# Fitting a nanobody to a bacterial HTH-like domain

The surface this nanobody covers is mostly helical, a mix of hydrophobic and charged side chains with loops alongside. It belongs to a bacterial HTH-like domain-containing protein, of which the sequence below may be a single domain.

Target: MTEKDLGKILKEMHDKAEEGFESTNILLFGIEFAQIILKQNYKSTNIVRASGLHPSYSIELRKGVKLSKFVRPI

Starting nanobody: DVQLVESGGGLVQAGGSLRLSCAASGFTGDDYLMYWGRQAPGKGREWVSGILVSSGVTAYAKSVKGRFTISRDNAKNTLYLQMNNLKPEDTALYYCARLDFKGLFRRYWGQGTQVTVSS

In silico complex, binder last:
Amino acid sequence: MTEKDLGKILKEMHDKAEEGFESTNILLFGIEFAQIILKQNYKSTNIVRASGLHPSYSIELRKGVKLSKFVRPI
Amino acid sequence: DVQLVESGGGLVQAGGSLRLSCAASGFTGDDYLMYWGRQAPGKGREWVSGILVSSGVTAYAKSVKGRFTISRDNAKNTLYLQMNNLKPEDTALYYCARLDFKGLFRRYWGQGTQVTVSS
Repeated sequence: MTEKDLGKILKEMHDKAEEGFESTNILLFGIEFAQIILKQNYKSTNIVRASGLHPSYSIELRKGVKLSKFVRPI
Repeated sequence: DVQLVESGGGLVQAGGSLRLSCAASGFTGDDYLMYWGRQAPGKGREWVSGILVSSGVTAYAKSVKGRFTISRDNAKNTLYLQMNNLKPEDTALYYCARLDFKGLFRRYWGQGTQVTVSS
């Protein structure tokens, strides 16, 4: 799993979100893929750049990665 | 009721092959990620491979890339994992998961199928 792969998944999760849930899906992506991002020392900015989404979404992605310490997938 | 049911696990010698299946039933919606994870005894869960069902985009963990192939039969609503050149390190409970990301964010898990690779 590369940063380019993660960018493609992020892009689809964002684009397929219901109206008003785009940022929510970025957070949830960060929670879901936190283990990969942290173990590979990937950068949220690189993943967002690879997605083609607005650079400011790296803030939400980083928040999702941090939240993974306190929440787990069910 | 929604359900994910894995099958195709078993005992196999190193270098061998297995094909896992995950039959999905009771689900609605078209925008979701399907993936395989695994958990070895005394280890945390490891992400193995995933597919975005709408676009067909696939991804693999580094440890399995080139040996494992994820695929989906849309007509049968079934996810597959073809595992080739199996190693003892691949021994784990393999489970499929579905991540819905349109509407309610939900993740669903199967109960898993055991894969044991002997040397």

All structures and binding outcomes here are computed predictions, not measurements. Numbering runs sequentially along each chain and follows no antibody scheme. Target residues are always labelled as such, and the rest belong to the nanobody, whose variable loops are CDR1, CDR2 and CDR3. Each round makes its swaps in the working design, the best so far, and is compared with it.

## 1. L33F + L99T

L33 in CDR1 rests on target F33, and L99 in CDR3 on target E32. What happens when the first leucine becomes aromatic and the second small and polar?

Result: The calculation strongly disfavors the pair, and both leucines stay. The variant cannot be placed reliably on the target, so there are no contacts to show which swap is responsible.

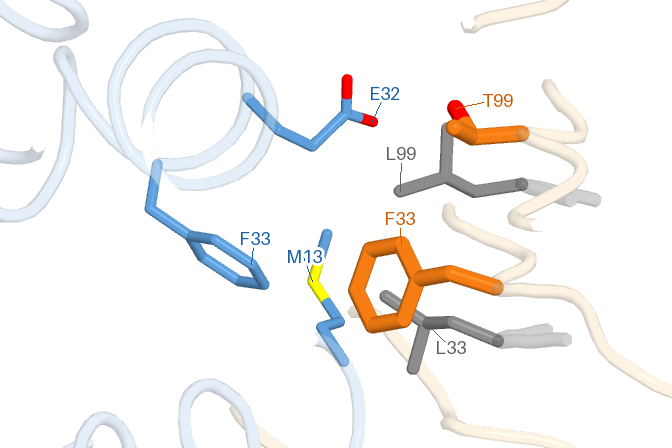
L33F + L99T near target M13, E32 and F33, with old side chains gray, new ones orange and target residues blue. Dashes in these pictures mark polar contacts in a single prediction; only those that persist from model to model count as bonds in the text.

## 2. D30S + K102G

D30 in CDR1 has no lasting contact with the target, while K102 in CDR3 lies against target E18. What does removing both charges do?

Result: The swaps are expected to enhance affinity, and both enter the working design. G102 forms a backbone-to-backbone hydrogen bond with target E18, while L33 leaves target F33. Glycine's flexibility may let the two backbones meet, although D30S could also contribute.

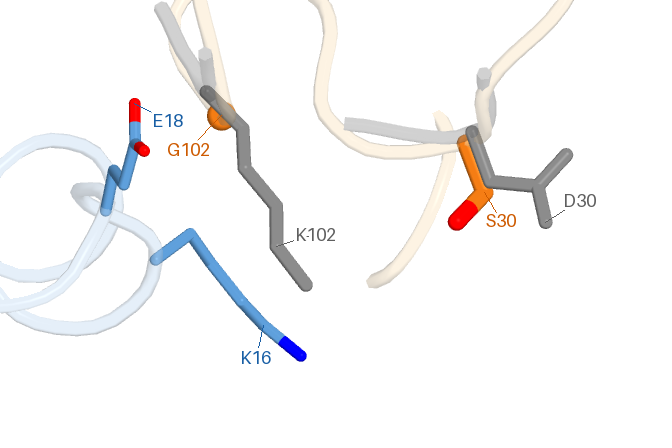
D30S + K102G with target K16 and E18.

## 3. L52I

L52 in CDR2 sits against target I9 and E12. Does it matter if leucine gives way to its isomer?

Result: The modelled interaction gets weaker, so L52 remains. Isoleucine touches the same residues and some packing appears elsewhere, including L33 on target F33, but G102 loses its hydrogen bond to target E18. Branching closer to the backbone may shift how the nanobody sits.

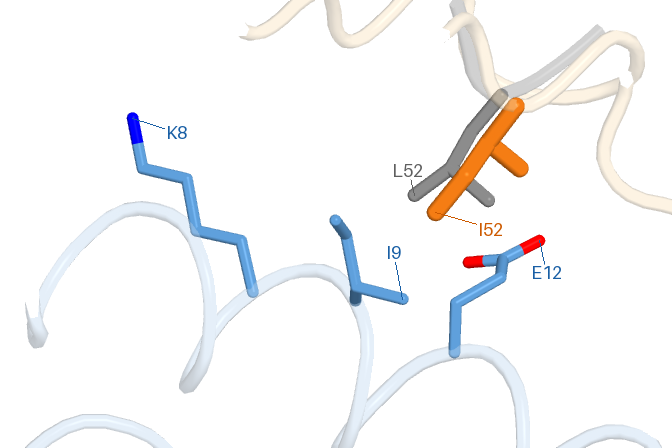
L52I beside target K8, I9 and E12.

## 4. D31S

D31 in CDR1 leans on target K16, with which it forms a salt bridge in the starting design. How does a small, neutral serine fare beside this lysine?

Result: The swap is strongly favored by the calculation and is carried forward. S31 leans on the same lysine, so the contacts do not explain the gain. One possibility is that serine costs less to pull out of water than a charged aspartate.

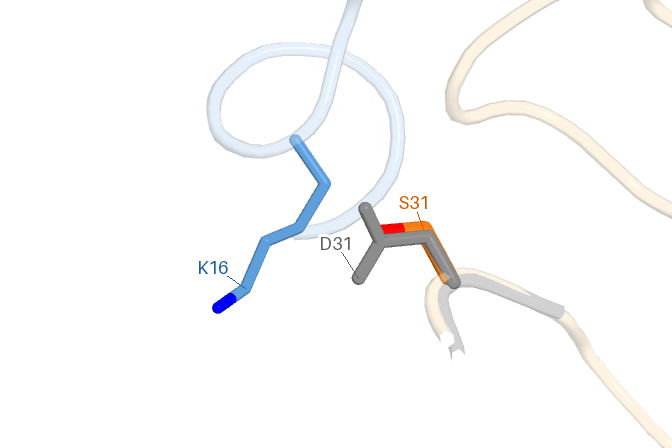
D31S next to target K16.

## 5. V53A + A59N

In CDR2, V53 has no consistent partner and A59 rests on target D5. What comes of shrinking the first and giving the second an amide?

Result: The modelled interaction gets stronger, and the working design takes both swaps. N59 reaches target M1 as well as D5, A53 grazes target E12, and L33 now meets target I9. The longer asparagine may fill space near the target's N-terminus, but its effect cannot be separated from that of V53A.

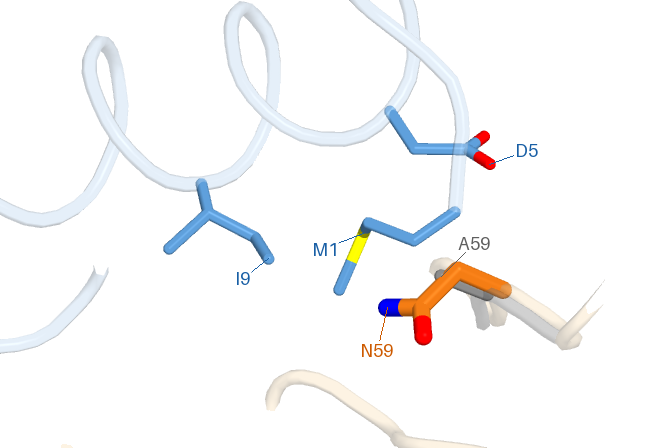
A59N with target M1, D5 and I9.

## 6. L52Y + G103R

L52 contacts target I9 and E12, while G103 in CDR3 only brushes target E18. What do larger side chains do at these two places?

Result: The pair is expected to reduce affinity sharply and is dropped. Y52 keeps leucine's partners, adds target K8 and hydrogen bonds to the backbone of target I9, but L33 loses its contact with that isoleucine. R103 still only brushes target E18. The ring may crowd the site, or the loop may need glycine's flexibility. Either way, added contacts need not improve a prediction.

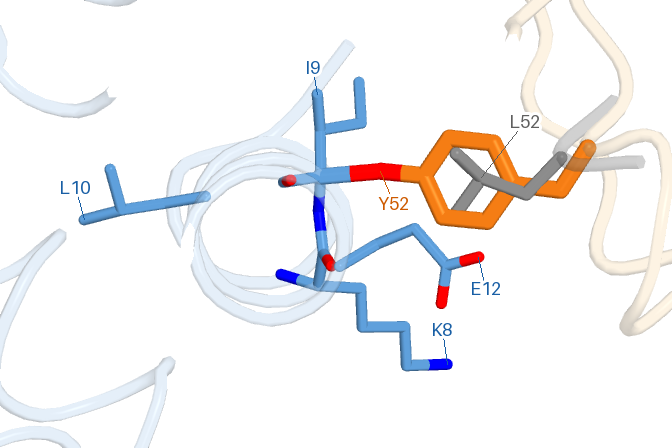
L52Y among target K8, I9, L10 and E12.

## 7. F101W

F101 in CDR3 nestles against target E12, M13 and K16, and its backbone hydrogen bonds to target N25. How does a larger aromatic ring compare?

Result: Tryptophan is disfavored by the calculation, and F101 stays. W101 packs against the same residues but loses the bond to target N25. S31 trades its packing on target K16 for a hydrogen bond, and the backbone of S54 bonds to target E12. The extra bulk probably nudges CDR3 out of position.

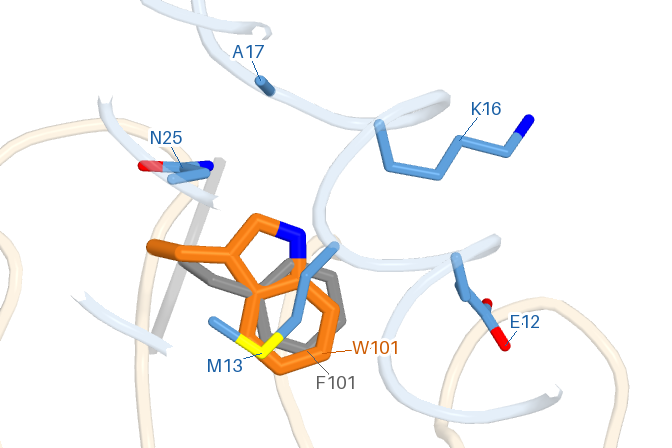
F101W with target E12, M13, K16 and N25.

## 8. R106L + R107Y

In CDR3, R106 skims target I74, while R107 lies along target E32 and forms a salt bridge with it. What if both become bulky, uncharged residues?

Result: The modelled interaction gets much weaker, so the arginines remain. L106 finds no regular partner, and Y107 rests on target P73 instead of E32. Losing the salt bridge is a likely cause, though R106L may share the blame.

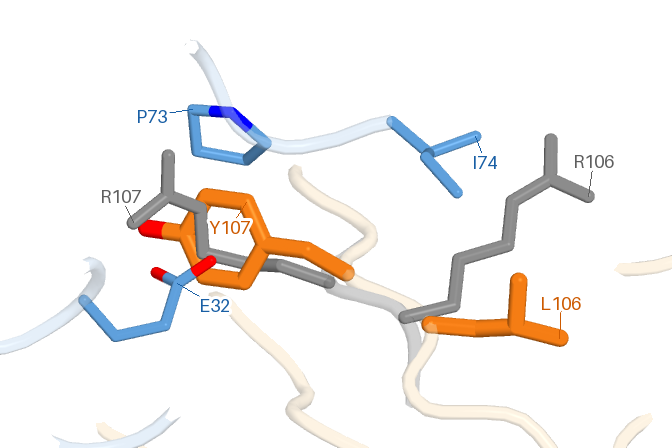
R106L + R107Y near target E32, P73 and I74.

## 9. T58Y

T58 in CDR2 makes only glancing contact with target D5. What does a tyrosine do at this edge of the interface?

Result: The swap is expected to reduce affinity and is not kept. Y58 makes no persistent contact with the target. So little changes at the interface that the contacts leave the decline unexplained.

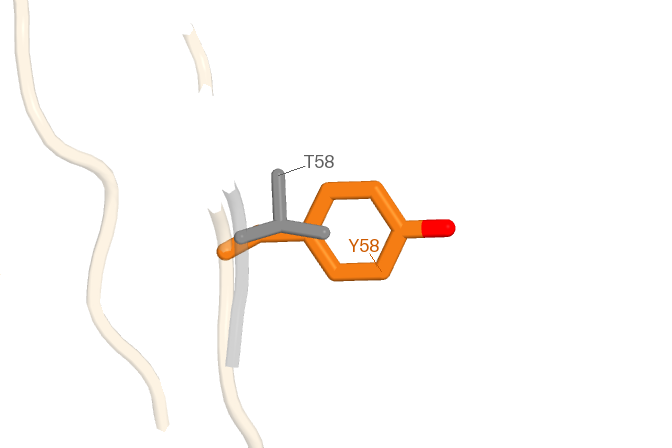
T58Y, with no target residue close enough to be drawn.

## 10. L52R + A53Y

L52 lies against target I9 and E12, and A53 just reaches that same glutamate. How does the site respond to a positive charge with an aromatic neighbor?

Result: The calculation disfavors the pair by a wide margin, and neither swap is kept. R52 forms a salt bridge with target E12 and touches target K8, but leaves target I9. Y53 finds no stable contact. The hydrogen bond to target E12 passes from S55 to S54, and V57 parts from target K8. The new charge pair may not repay the lost hydrophobic packing, and the tyrosine could carry its own cost.

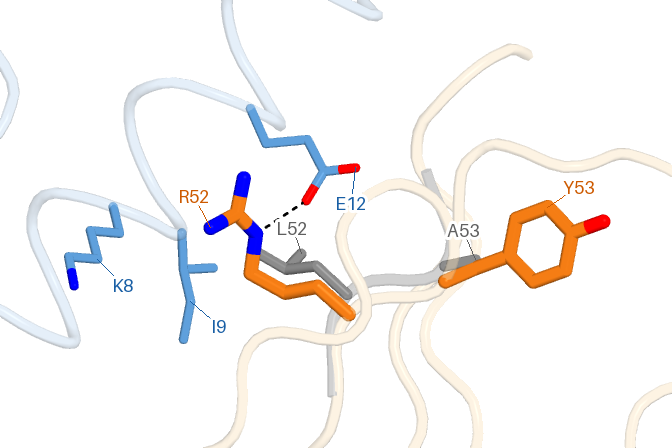
L52R + A53Y beside target K8, I9 and E12.

## 11. F101E + R106W

F101 touches target E12, M13, K16 and N25, whereas R106 hardly reaches target I74. What follows when the first becomes acidic and the second aromatic?

Result: The swaps are expected to reduce affinity greatly, leaving the working design unchanged. No dependable bound arrangement emerges. A carboxylate near target E12 and M13 is plausibly a poor substitute for a ring, but there are no contacts to confirm this or to clear R106W.

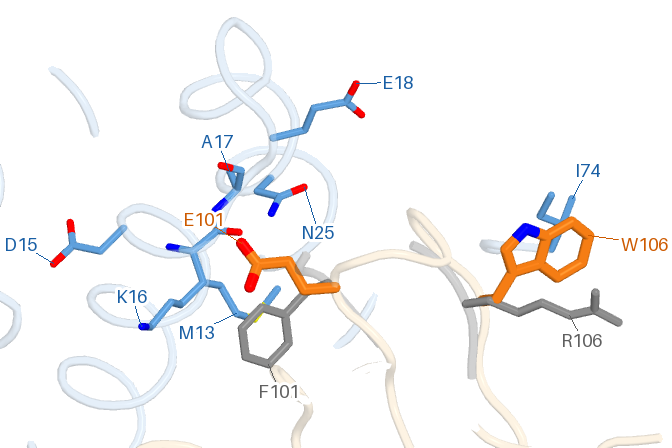
F101E + R106W laid onto the working design's pose, with target M13, K16, E18, N25 and I74.

## 12. F101V

The ring of F101 spans target E12, M13 and K16, while its backbone bonds to target N25. Can a smaller hydrophobic residue do the same job?

Result: The modelled interaction gets far weaker, and phenylalanine is retained. V101 keeps the backbone bond but packs only against target M13. S55 and V57 lose their contacts, although S54 gains a hydrogen bond to target E12 and F105 meets target E32. Taken with round 7, this suggests a site that is particular about size, with valine too small and tryptophan too large.

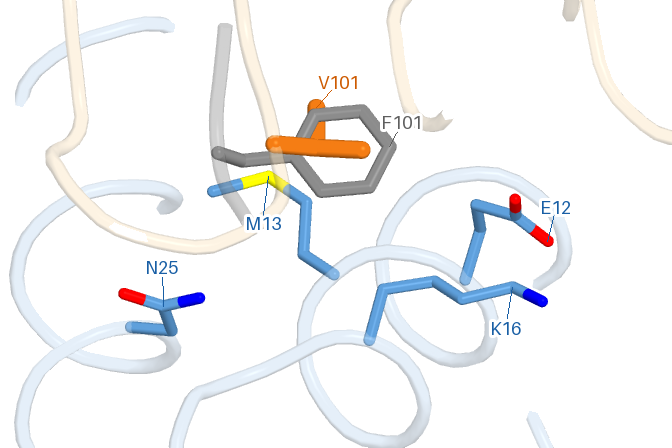
F101V with target E12, M13, K16 and N25.

## 13. S31Q + F101N

S31 and F101 both touch target K16, and F101 also engages target E12, M13 and N25. What happens with an amide side chain at each position?

Result: This pair is heavily disfavored by the calculation and is set aside. The backbone of Q31 hydrogen bonds to target K16, which N101 scarcely reaches. Y32 takes up contacts with target M13, K16 and N25, while L33, S55 and V57 lose theirs. The tyrosine seems to move into the vacated ring site, perhaps pulling the rest of the interface out of line.

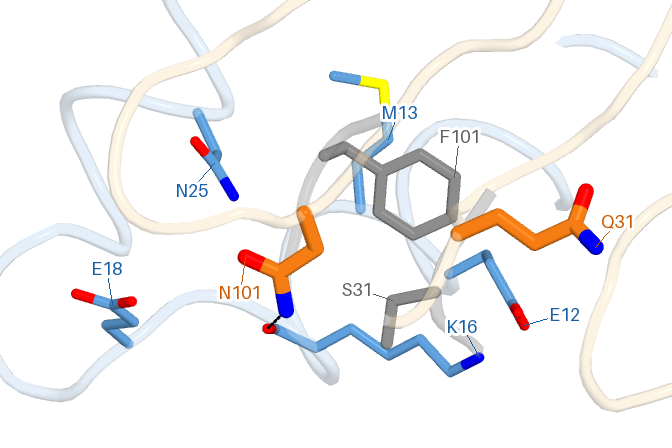
S31Q + F101N near target E12, M13, K16, E18 and N25.

## 14. S55G + G102E

S55 in CDR2 hydrogen bonds to target E12, and G102 pairs its backbone with that of target E18. What if one position loses its side chain and the other gains an acidic one?

Result: The modelled interaction weakens greatly, so S55 and G102 stay. Both hydrogen bonds disappear, and E102 only grazes target K16. V57 leaves target K8, and N59 and Y60 leave target M1, while new contacts form with target T2 and D5. Repulsion between E102 and target E18 may add to the loss of the serine hydroxyl.

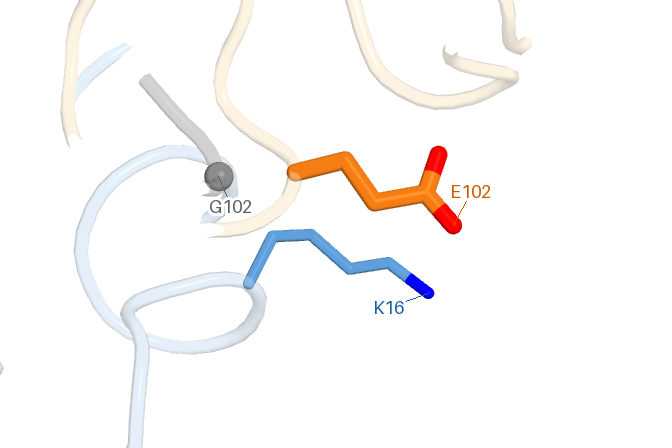
G102E next to target K16.

## 15. F101S + R107E

F101 covers the patch around target M13, and R107 pairs with target E32. What is the effect of a small polar residue at the first site and a reversed charge at the second?

Result: The combination is expected to reduce affinity steeply and is discarded. The model gives no trustworthy placement for this variant. Serine probably leaves the patch uncovered while glutamate repels target E32, but their shares are unknown.

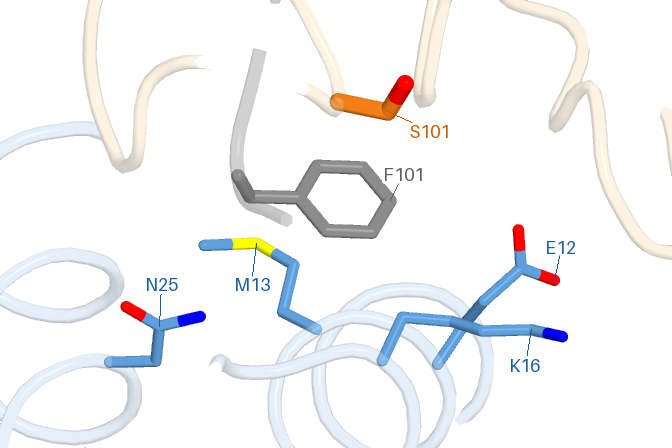
F101S laid onto the working design's pose, with target E12, M13, K16 and N25.

## 16. R107K

R107 meets target E32 through both packing and a salt bridge. Does it matter which side chain supplies the positive charge?

Result: Predicted affinity is about the same, and the working design keeps R107. K107 preserves both the packing and the salt bridge, which suggests that a long, positive side chain matters more here than arginine's particular shape.

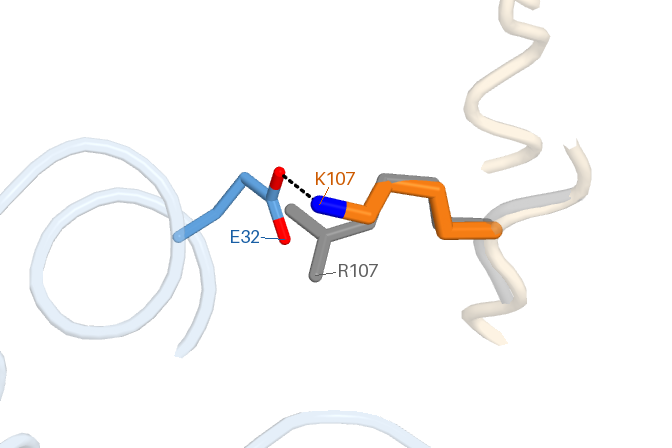
R107K beside target E32.

## The overall best design

The best design carries D30S + D31S + V53A + A59N + K102G, from rounds 2, 4 and 5. The calculation strongly favors it over the starting nanobody, and its interface is predicted with confidence.

Final nanobody: DVQLVESGGGLVQAGGSLRLSCAASGFTGSSYLMYWGRQAPGKGREWVSGILASSGVTNYAKSVKGRFTISRDNAKNTLYLQMNNLKPEDTALYYCARLDFGGLFRRYWGQGTQVTVSS

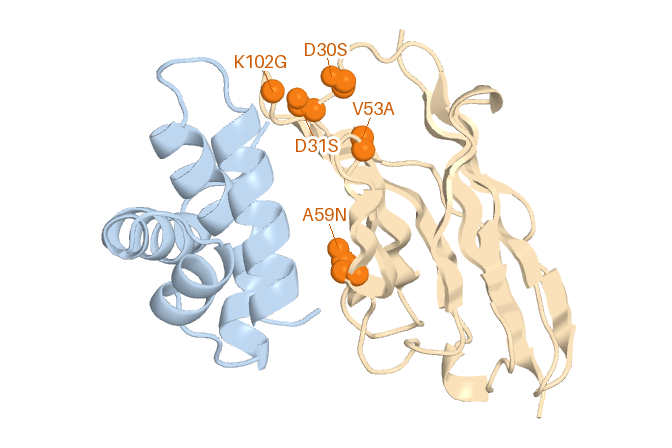
The whole final complex, with the target pale blue, the nanobody pale orange and the side chains that differ from the start as orange spheres.

## What this target wants from a binder

In CDR3, the predictions favor phenylalanine at 101, covering target E12, M13 and K16 while its backbone bonds to target N25. They favor arginine or lysine at 107, opposite target E32. In CDR2, leucine is preferred at 52, against target I9 and E12.

Around these positions, the calculation favors compact, neutral residues, most clearly serine at 31 beside target K16. Glycine at 102 by target E18, serine at 55 by target E12 and asparagine at 59 by target M1 and D5 also appear suitable, though only paired swaps test them.

Hydrophobic packing supplies most of the remaining modelled interface: L33 on target I9, V57 on target K8, L99 and F105 around target M13, and framework W47 on target M1, F33 and I36. Y60 adds a backbone hydrogen bond to target M1. None of these is tested alone.

The predictions argue against resizing the ring at 101, moving the branch at 52 or placing tyrosine at 58. Less directly, the paired swaps warn against polar residues at 101, bulky or charged ones at 52, an acid at 102 and the loss of positive charge at 107.